# Fitting a helical minibinder to RutC

The site on aminoacrylate peracid reductase RutC posed a mixed chemical problem: exposed hydrophobic side chains lay among glutamates, threonines and open loop backbone. A binder had to cover the greasy patches without leaving polar groups stripped of water and short of partners.

Target sequence: MAREIIRVEPLSTYLDNWKAPTSAVTRHGDTVYVSGFPPFDPATGEVIDAPIERQTELVLEQMKLCLETAGSSLAHVLKCNVYCTSVEKFAAVNAVYKRYFPVDPPARIFVNVPAWPGHFDIEIDCVAAVK

Starting 94-residue minibinder: SLSREERLRLAERVVEAARELIRENYRIVAALHRELRRLGADSDSPEARAVRRAIEAVYERFQRKHGYLLEAYKALKEGDEERAARALEELARQ

This is the structural model for those sequences.
């Protein structure tokens, strides 16, 4: 079974403009892999300079869009990897995250990273099953 | 010519139009990907090829419309009302 590359516009174009060598989504069989993204303004593709709560909302909305395009959903996420520039933001990130995964949340790790190539604080990627 | 306040209100309307376009595009593309999966992701059938072409066509139309909205937004933010007007006129032709 061949690996599928799934573009999700406008996010795929925003990644291209960032010159990131990354696909928004890949799928193989019943498994979906969603890239992490900067917290893009969904309408313009500018990286938002905003509080961590707003950044977390943006990256999770981007994930939701990608999952649903690929025949999955937030309810079918198996694993999330959360990468954040400060452990002090853990509680704020979790408060937003719980709105997206209120019941039976996926397996998860929260990892502190020193910085991103850009001025923002969080990316989240995931692995999910198709519906 | 527009006041600063009027220009910023118009820029907000342009952003909202972009969000609506993204939601519309998303629903159509998700349905097409669901159909492609039903037909088999690796399929070379005429039906699967037609679905792939439909996805491409939807994205081409989206890219044209979104491109004009983004151009209008940037022009409004820069105070270039003539460039914004031209982009919105081109969008209306799509």

All structures and effects came from computed models of the interface, and none from experiment. Each mutant was made from, and compared with, the best design so far, called the incumbent.

## 1. p.His33Leu

Computed binding went down sharply with p.His33Leu. In the binder's first helix, His33 had rested against target Ile6, whereas the mutant could not be placed reliably. Leucine ordinarily suits an isoleucine neighbour, so the flat ring may have mattered more than hydrophobicity alone.

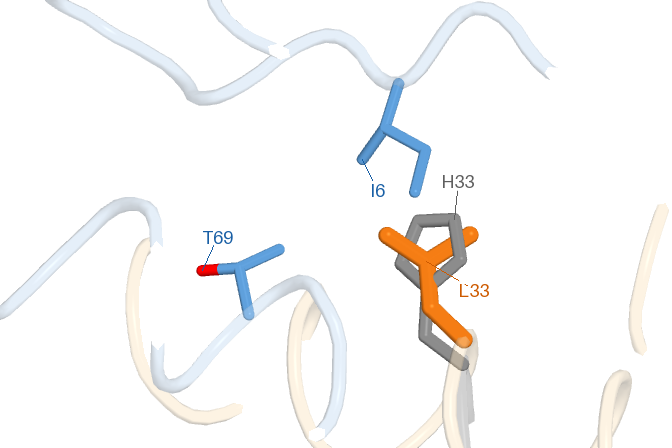
Binder p.His33Leu overlaid on the earlier pose, with the old side chain gray, the new one orange, and target Ile6 and Thr69 blue. The close-ups each come from a single predicted structure, whose polar contacts are dashed; the description keeps to bonds found in a majority of the models.

## 2. p.Ala41Lys

The change p.Ala41Lys was predicted to be severely damaging. Binder Ala41, in a loop, had touched target Glu4. Lysine could in principle pair with that acid, but no dependable complex emerged, perhaps because the long side chain lacked room.

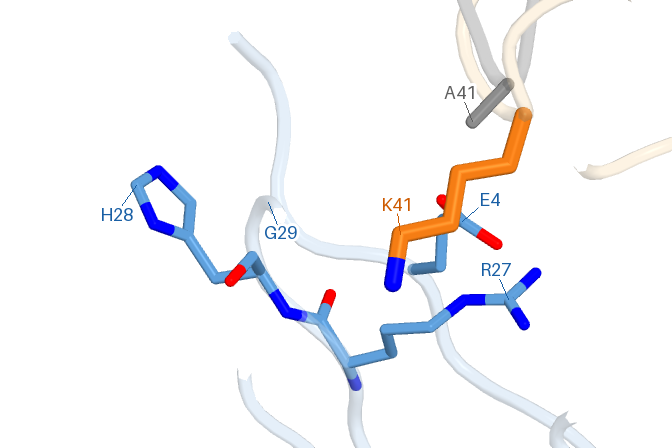
Binder p.Ala41Lys overlaid on the earlier pose near target Glu4, Arg27, His28 and Gly29.

## 3. p.Ala41Leu

With p.Ala41Leu, computed binding fell steeply. The alanine's contact with target Glu4 gave way to an uncertain arrangement. Since charged and hydrophobic replacements both fared badly, size seemed the likelier problem.

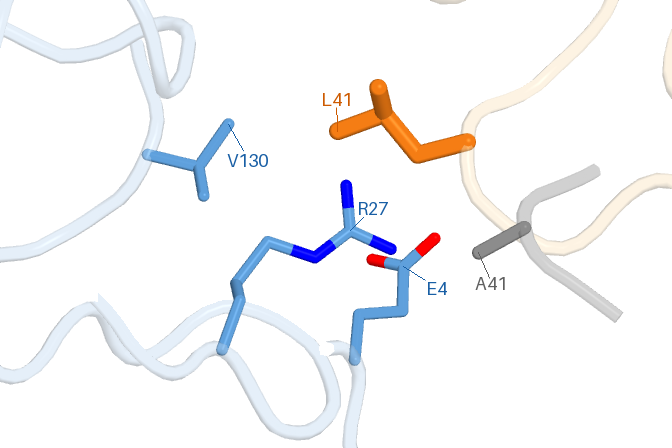
Binder p.Ala41Leu beside target Glu4, Arg27 and Val130.

## 4. p.Asn25Asp

Introducing p.Asn25Asp was predicted to weaken binding greatly. Binder Asn25, in the first helix, had only grazed target Glu9. Aspartate would bring a negative charge near that acid, although without a trustworthy structure, repulsion remained a guess.

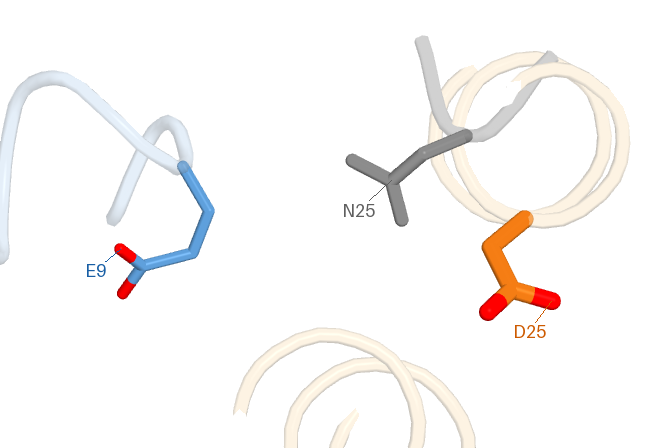
Binder p.Asn25Asp overlaid on the earlier pose near target Glu9.

## 5. p.Asn25His

Computed binding dropped far with p.Asn25His, and the binder's placement was again unresolved. Histidine should not repel target Glu9, so charge could not explain both results. A small, neutral amide may have fitted best, though its faint contact gave little evidence why.

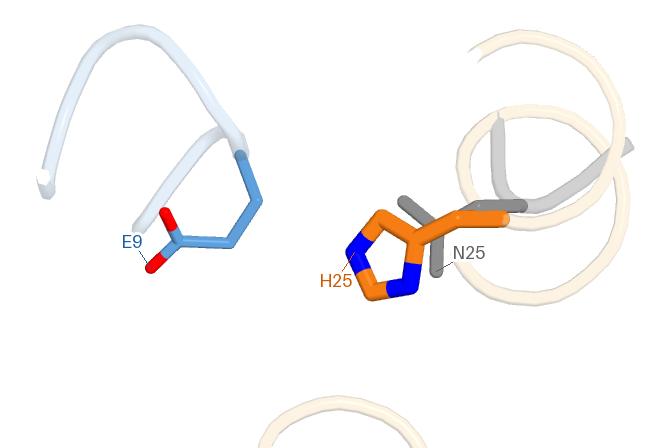
Binder p.Asn25His beside target Glu9.

## 6. p.Gln63Asn

The change p.Gln63Asn was predicted to strengthen binding, and this mutant became the incumbent. In the binder's second helix, both the old amide and the shorter new one lightly brushed target Glu9 and Thr13. Elsewhere, binder Asp42 lost its contact with target Met1 and its hydrogen bond to the backbone of target Ala2. These contacts did not explain the gain.

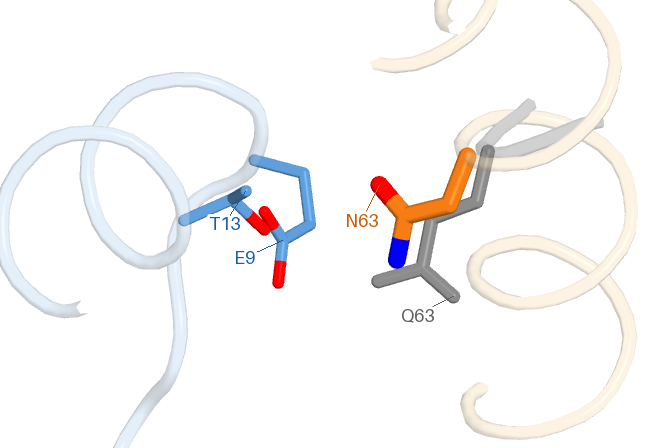
Binder p.Gln63Asn beside target Glu9 and Thr13.

## 7. p.His66Tyr

For p.His66Tyr, the predicted effect was highly damaging. Binder His66, in the second helix, had lain against target Tyr14 and hydrogen-bonded to the backbone of target Ala43. The mutant found no convincing position, possibly because tyrosine's longer reach could not preserve both interactions.

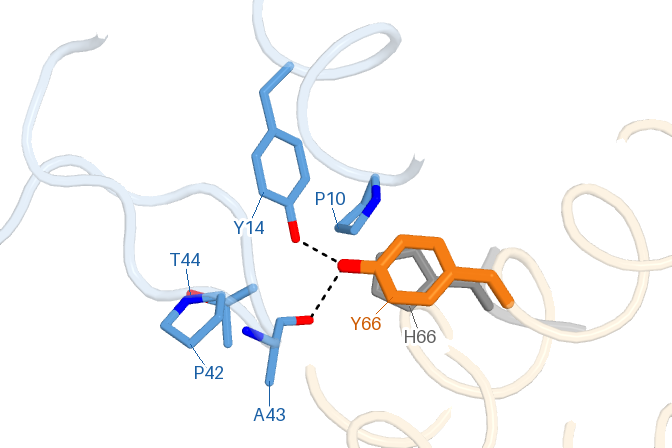
Binder p.His66Tyr among target Pro10, Tyr14, Pro42, Ala43 and Thr44.

## 8. p.His66Tyr/p.Lys77Asn

Together, p.His66Tyr/p.Lys77Asn sent computed binding far down, leaving no reliable complex. Besides replacing the histidine, the pair removed binder Lys77, which had formed a salt bridge from the second helix to target Glu46. The tyrosine alone had already been very costly, so the lysine's contribution could not be judged.

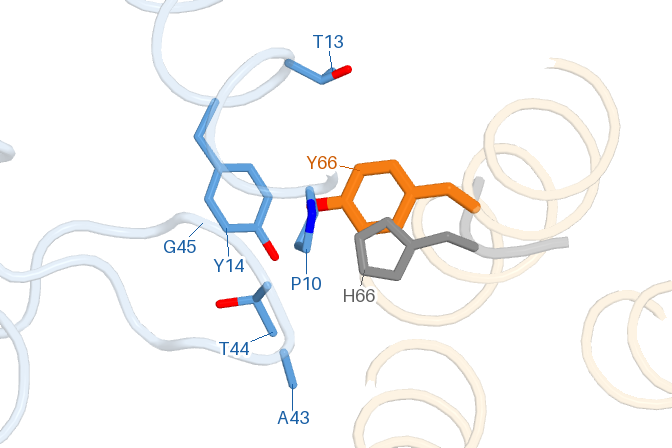
Binder p.His66Tyr from the double mutant, overlaid on the earlier pose near target Tyr14, Ala43 and Thr44.

## 9. p.Phe62Leu

The change p.Phe62Leu was predicted to weaken binding markedly. From the second helix, binder Phe62 had covered target Glu9 and Pro10; with leucine, the docking was uncertain. Aromatic faces sit well against proline rings, and a smaller, branched side chain probably could not supply that surface.

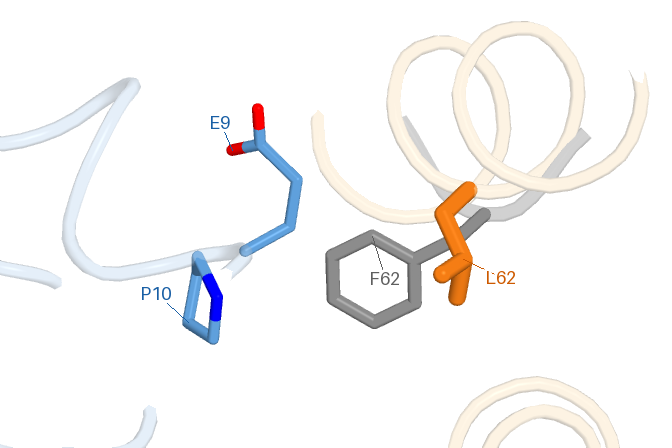
Binder p.Phe62Leu overlaid on the earlier pose near target Glu9 and Pro10.

## 10. p.Tyr26Arg/p.His33Phe

Computed binding went up with p.Tyr26Arg/p.His33Phe, and both first-helix changes joined Asn63 in the incumbent. Binder Tyr26 had contacted target Leu65, Glu68 and Thr69, hydrogen-bonding to Glu68; arginine kept only the Leu65 contact. Binder Phe33 retained the contact with target Ile6 and also reached Thr69. Meanwhile, binder Ile22 gained contact with target Ala43, and binder Arg37 with target Gly71.

Phenylalanine preserved the flat ring that leucine had lacked, which fitted a preference for aromatic shape at position 33. Neither change was tested alone, however, so the credit belonged to the pair.

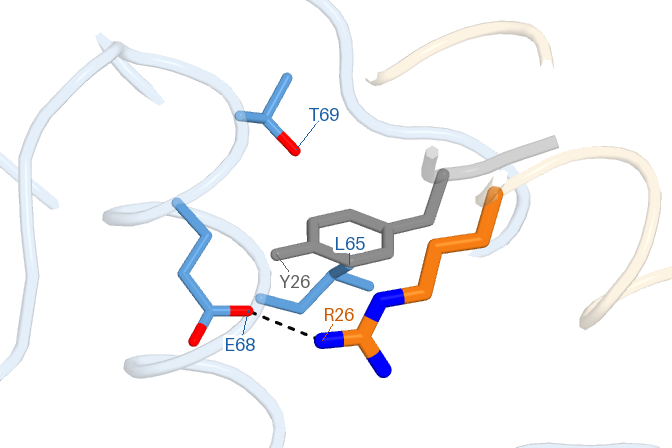
Binder p.Tyr26Arg beside target Leu65, Glu68 and Thr69.

## 11. p.Phe62Tyr

Adding a hydroxyl through p.Phe62Tyr was predicted to be very damaging. Phenylalanine had lain over target Glu9 and Pro10, but the mutant had no well-defined placement. Taken with the leucine result, this suggested a need for a ring without a polar tip, which takes space and is costly to bury.

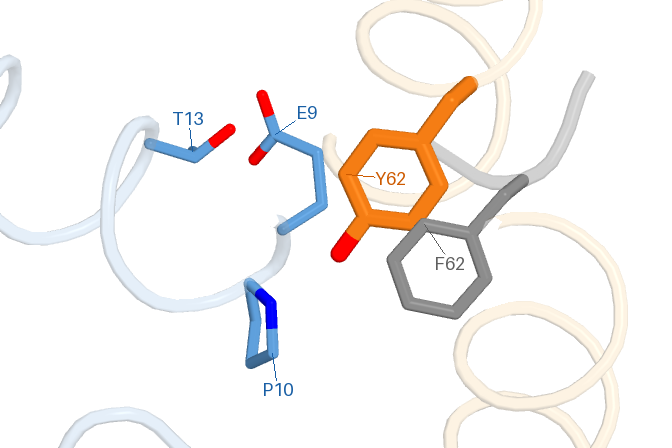
Binder p.Phe62Tyr beside target Glu9, Pro10 and Thr13.

## 12. p.Arg26Tyr/p.Tyr59Gln

The pair p.Arg26Tyr/p.Tyr59Gln was predicted to weaken binding and was not kept. Restored binder Tyr26 touched target Leu65 and regained its contact and hydrogen bond with Glu68. In the second helix, binder Tyr59 had leaned on target Arg7 and Glu9 and hydrogen-bonded to the Arg7 backbone. Glutamine bonded to both residues' backbones but lost the packing against Arg7. Extra hydrogen bonds thus did not ensure improvement, though neither change could be blamed alone.

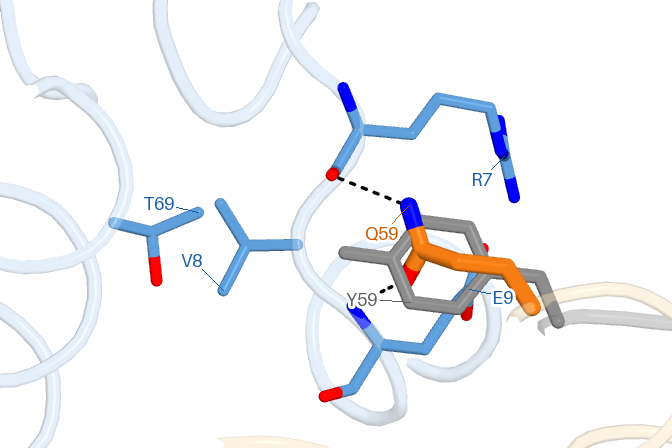
Binder p.Tyr59Gln beside target Arg7, Val8, Glu9 and Thr69.

## 13. p.Ala18Ile

With p.Ala18Ile, computed binding went down. Binder Ala18, in the first helix, had scarcely reached target Ala43. Isoleucine made fuller contact, but binder Ile22 lost its own hold there. Binder Arg37 exchanged target Gly71 for Val130 and a salt bridge with Asp30, while binder Ala41 met target Glu4 again. The added bulk may have nudged the helix into a poorer overall fit.

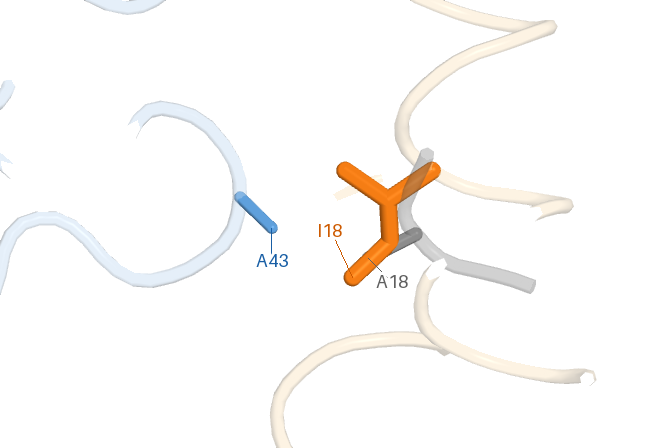
Binder p.Ala18Ile beside target Ala43.

## 14. p.Tyr59Val

The change p.Tyr59Val was predicted to weaken binding severely. Valine lost the packing and backbone hydrogen bond at target Arg7 and merely skimmed Glu9. Binder Val15 and His66 gained contacts with target Thr44 and Pro10, respectively, but binder Phe33 left target Ile6 and Thr69, and binder Arg37 left target Gly71. A branched, nonpolar residue beside this polar loop apparently disturbed the wider interface.

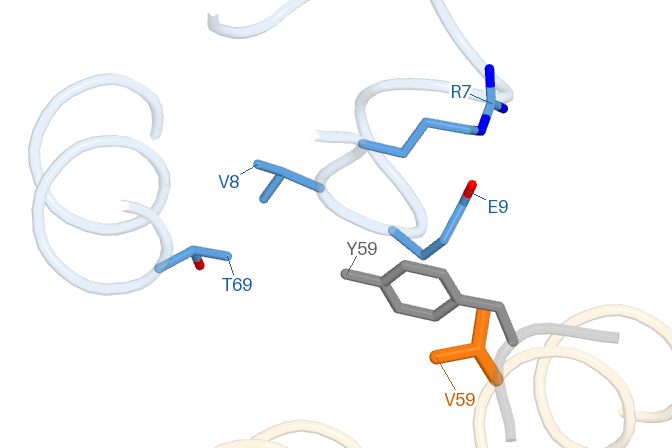
Binder p.Tyr59Val beside target Arg7, Val8, Glu9 and Thr69.

## 15. p.Val15Leu/p.Phe62Tyr

Computed binding plunged with p.Val15Leu/p.Phe62Tyr. Binder Val15, in the first helix, had sat at the fringe of target Ala43 and Thr44, while binder Phe62 had covered target Glu9 and Pro10. As with the tyrosine alone, no credible complex resulted, so leucine offered no evident rescue.

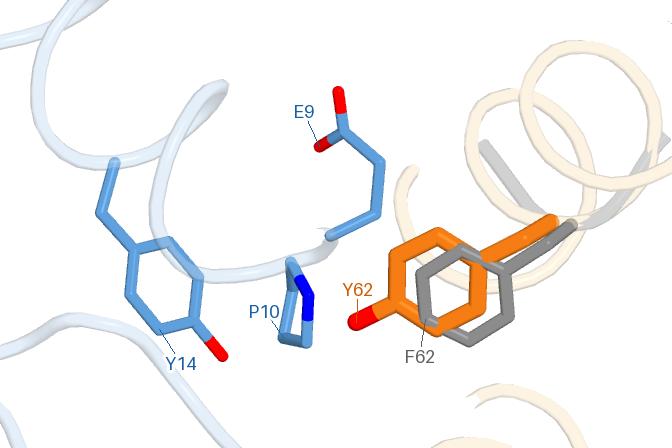
Binder p.Phe62Tyr from the double mutant, overlaid on the earlier pose near target Glu9, Pro10 and Tyr14.

## 16. p.Tyr59Asp

The change p.Tyr59Asp was predicted to be advantageous and was carried forward. Aspartate gave up the interactions with target Arg7 and stayed against target Glu9, despite their like charges. One helical turn away, binder Asn63 gained a hydrogen bond to target Thr13. A short polar side chain may have let that bond form where tyrosine, glutamine and valine had not, but the contacts left unclear why the repulsion was affordable.

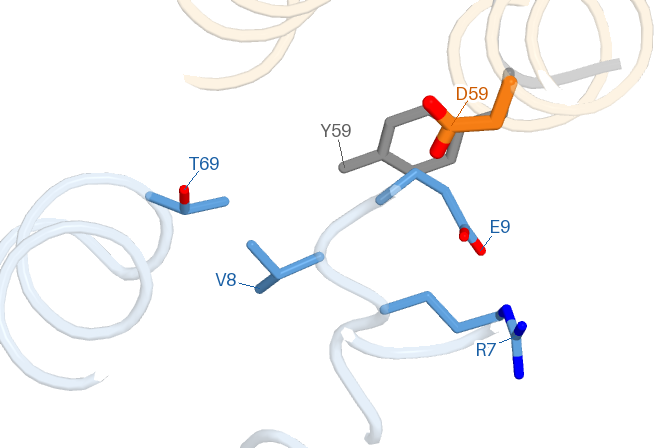
Binder p.Tyr59Asp beside target Arg7, Val8, Glu9 and Thr69.

## The resulting design and what RutC favored

The best design was mutant 16, carrying p.Tyr26Arg/p.His33Phe/p.Tyr59Asp/p.Gln63Asn. Its computed binding was far above that of the starting design, and its interface was modelled with confidence.

Final sequence: SLSREERLRLAERVVEAARELIRENRRIVAALFRELRRLGADSDSPEARAVRRAIEAVDERFNRKHGYLLEAYKALKEGDEERAARALEELARQ

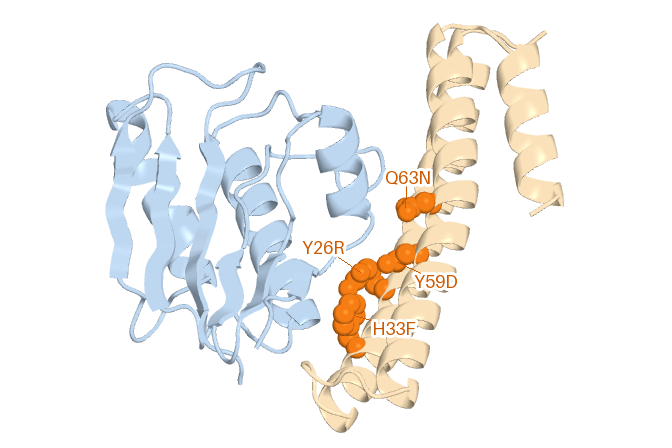
The final complex, with RutC pale blue, the binder pale orange and side chains that differ from the start as orange spheres.

On the binder's first helix, the predictions favored hydrophobic Ile22 against target Pro10 and Ala43, and a flat ring at position 33 over target Ile6 and Thr69. Phenylalanine there was favored together with binder Arg26, which in the final model touched target Leu65 and hydrogen-bonded to Thr69 and the Glu9 backbone. Binder Arg37 bonded to the backbone of target Thr69.

On the second helix, they favored phenylalanine at 62 over target Glu9 and Pro10, histidine at 66 between target Tyr14 and Ala43, and short polar residues, Asp59 and Asn63, facing target Glu9 and Thr13. Binder Leu70, Tyr73 and Lys77 completed the interface around target Thr44 and Glu46, though none was varied alone.

The predictions argued against enlarging binder Ala18 or Ala41, and against aspartate or histidine at 25, leucine at 33 or 62, tyrosine at 62 or 66, and valine at 59. Side-chain size and shape appeared to be better guides here than charge matching or added contacts alone.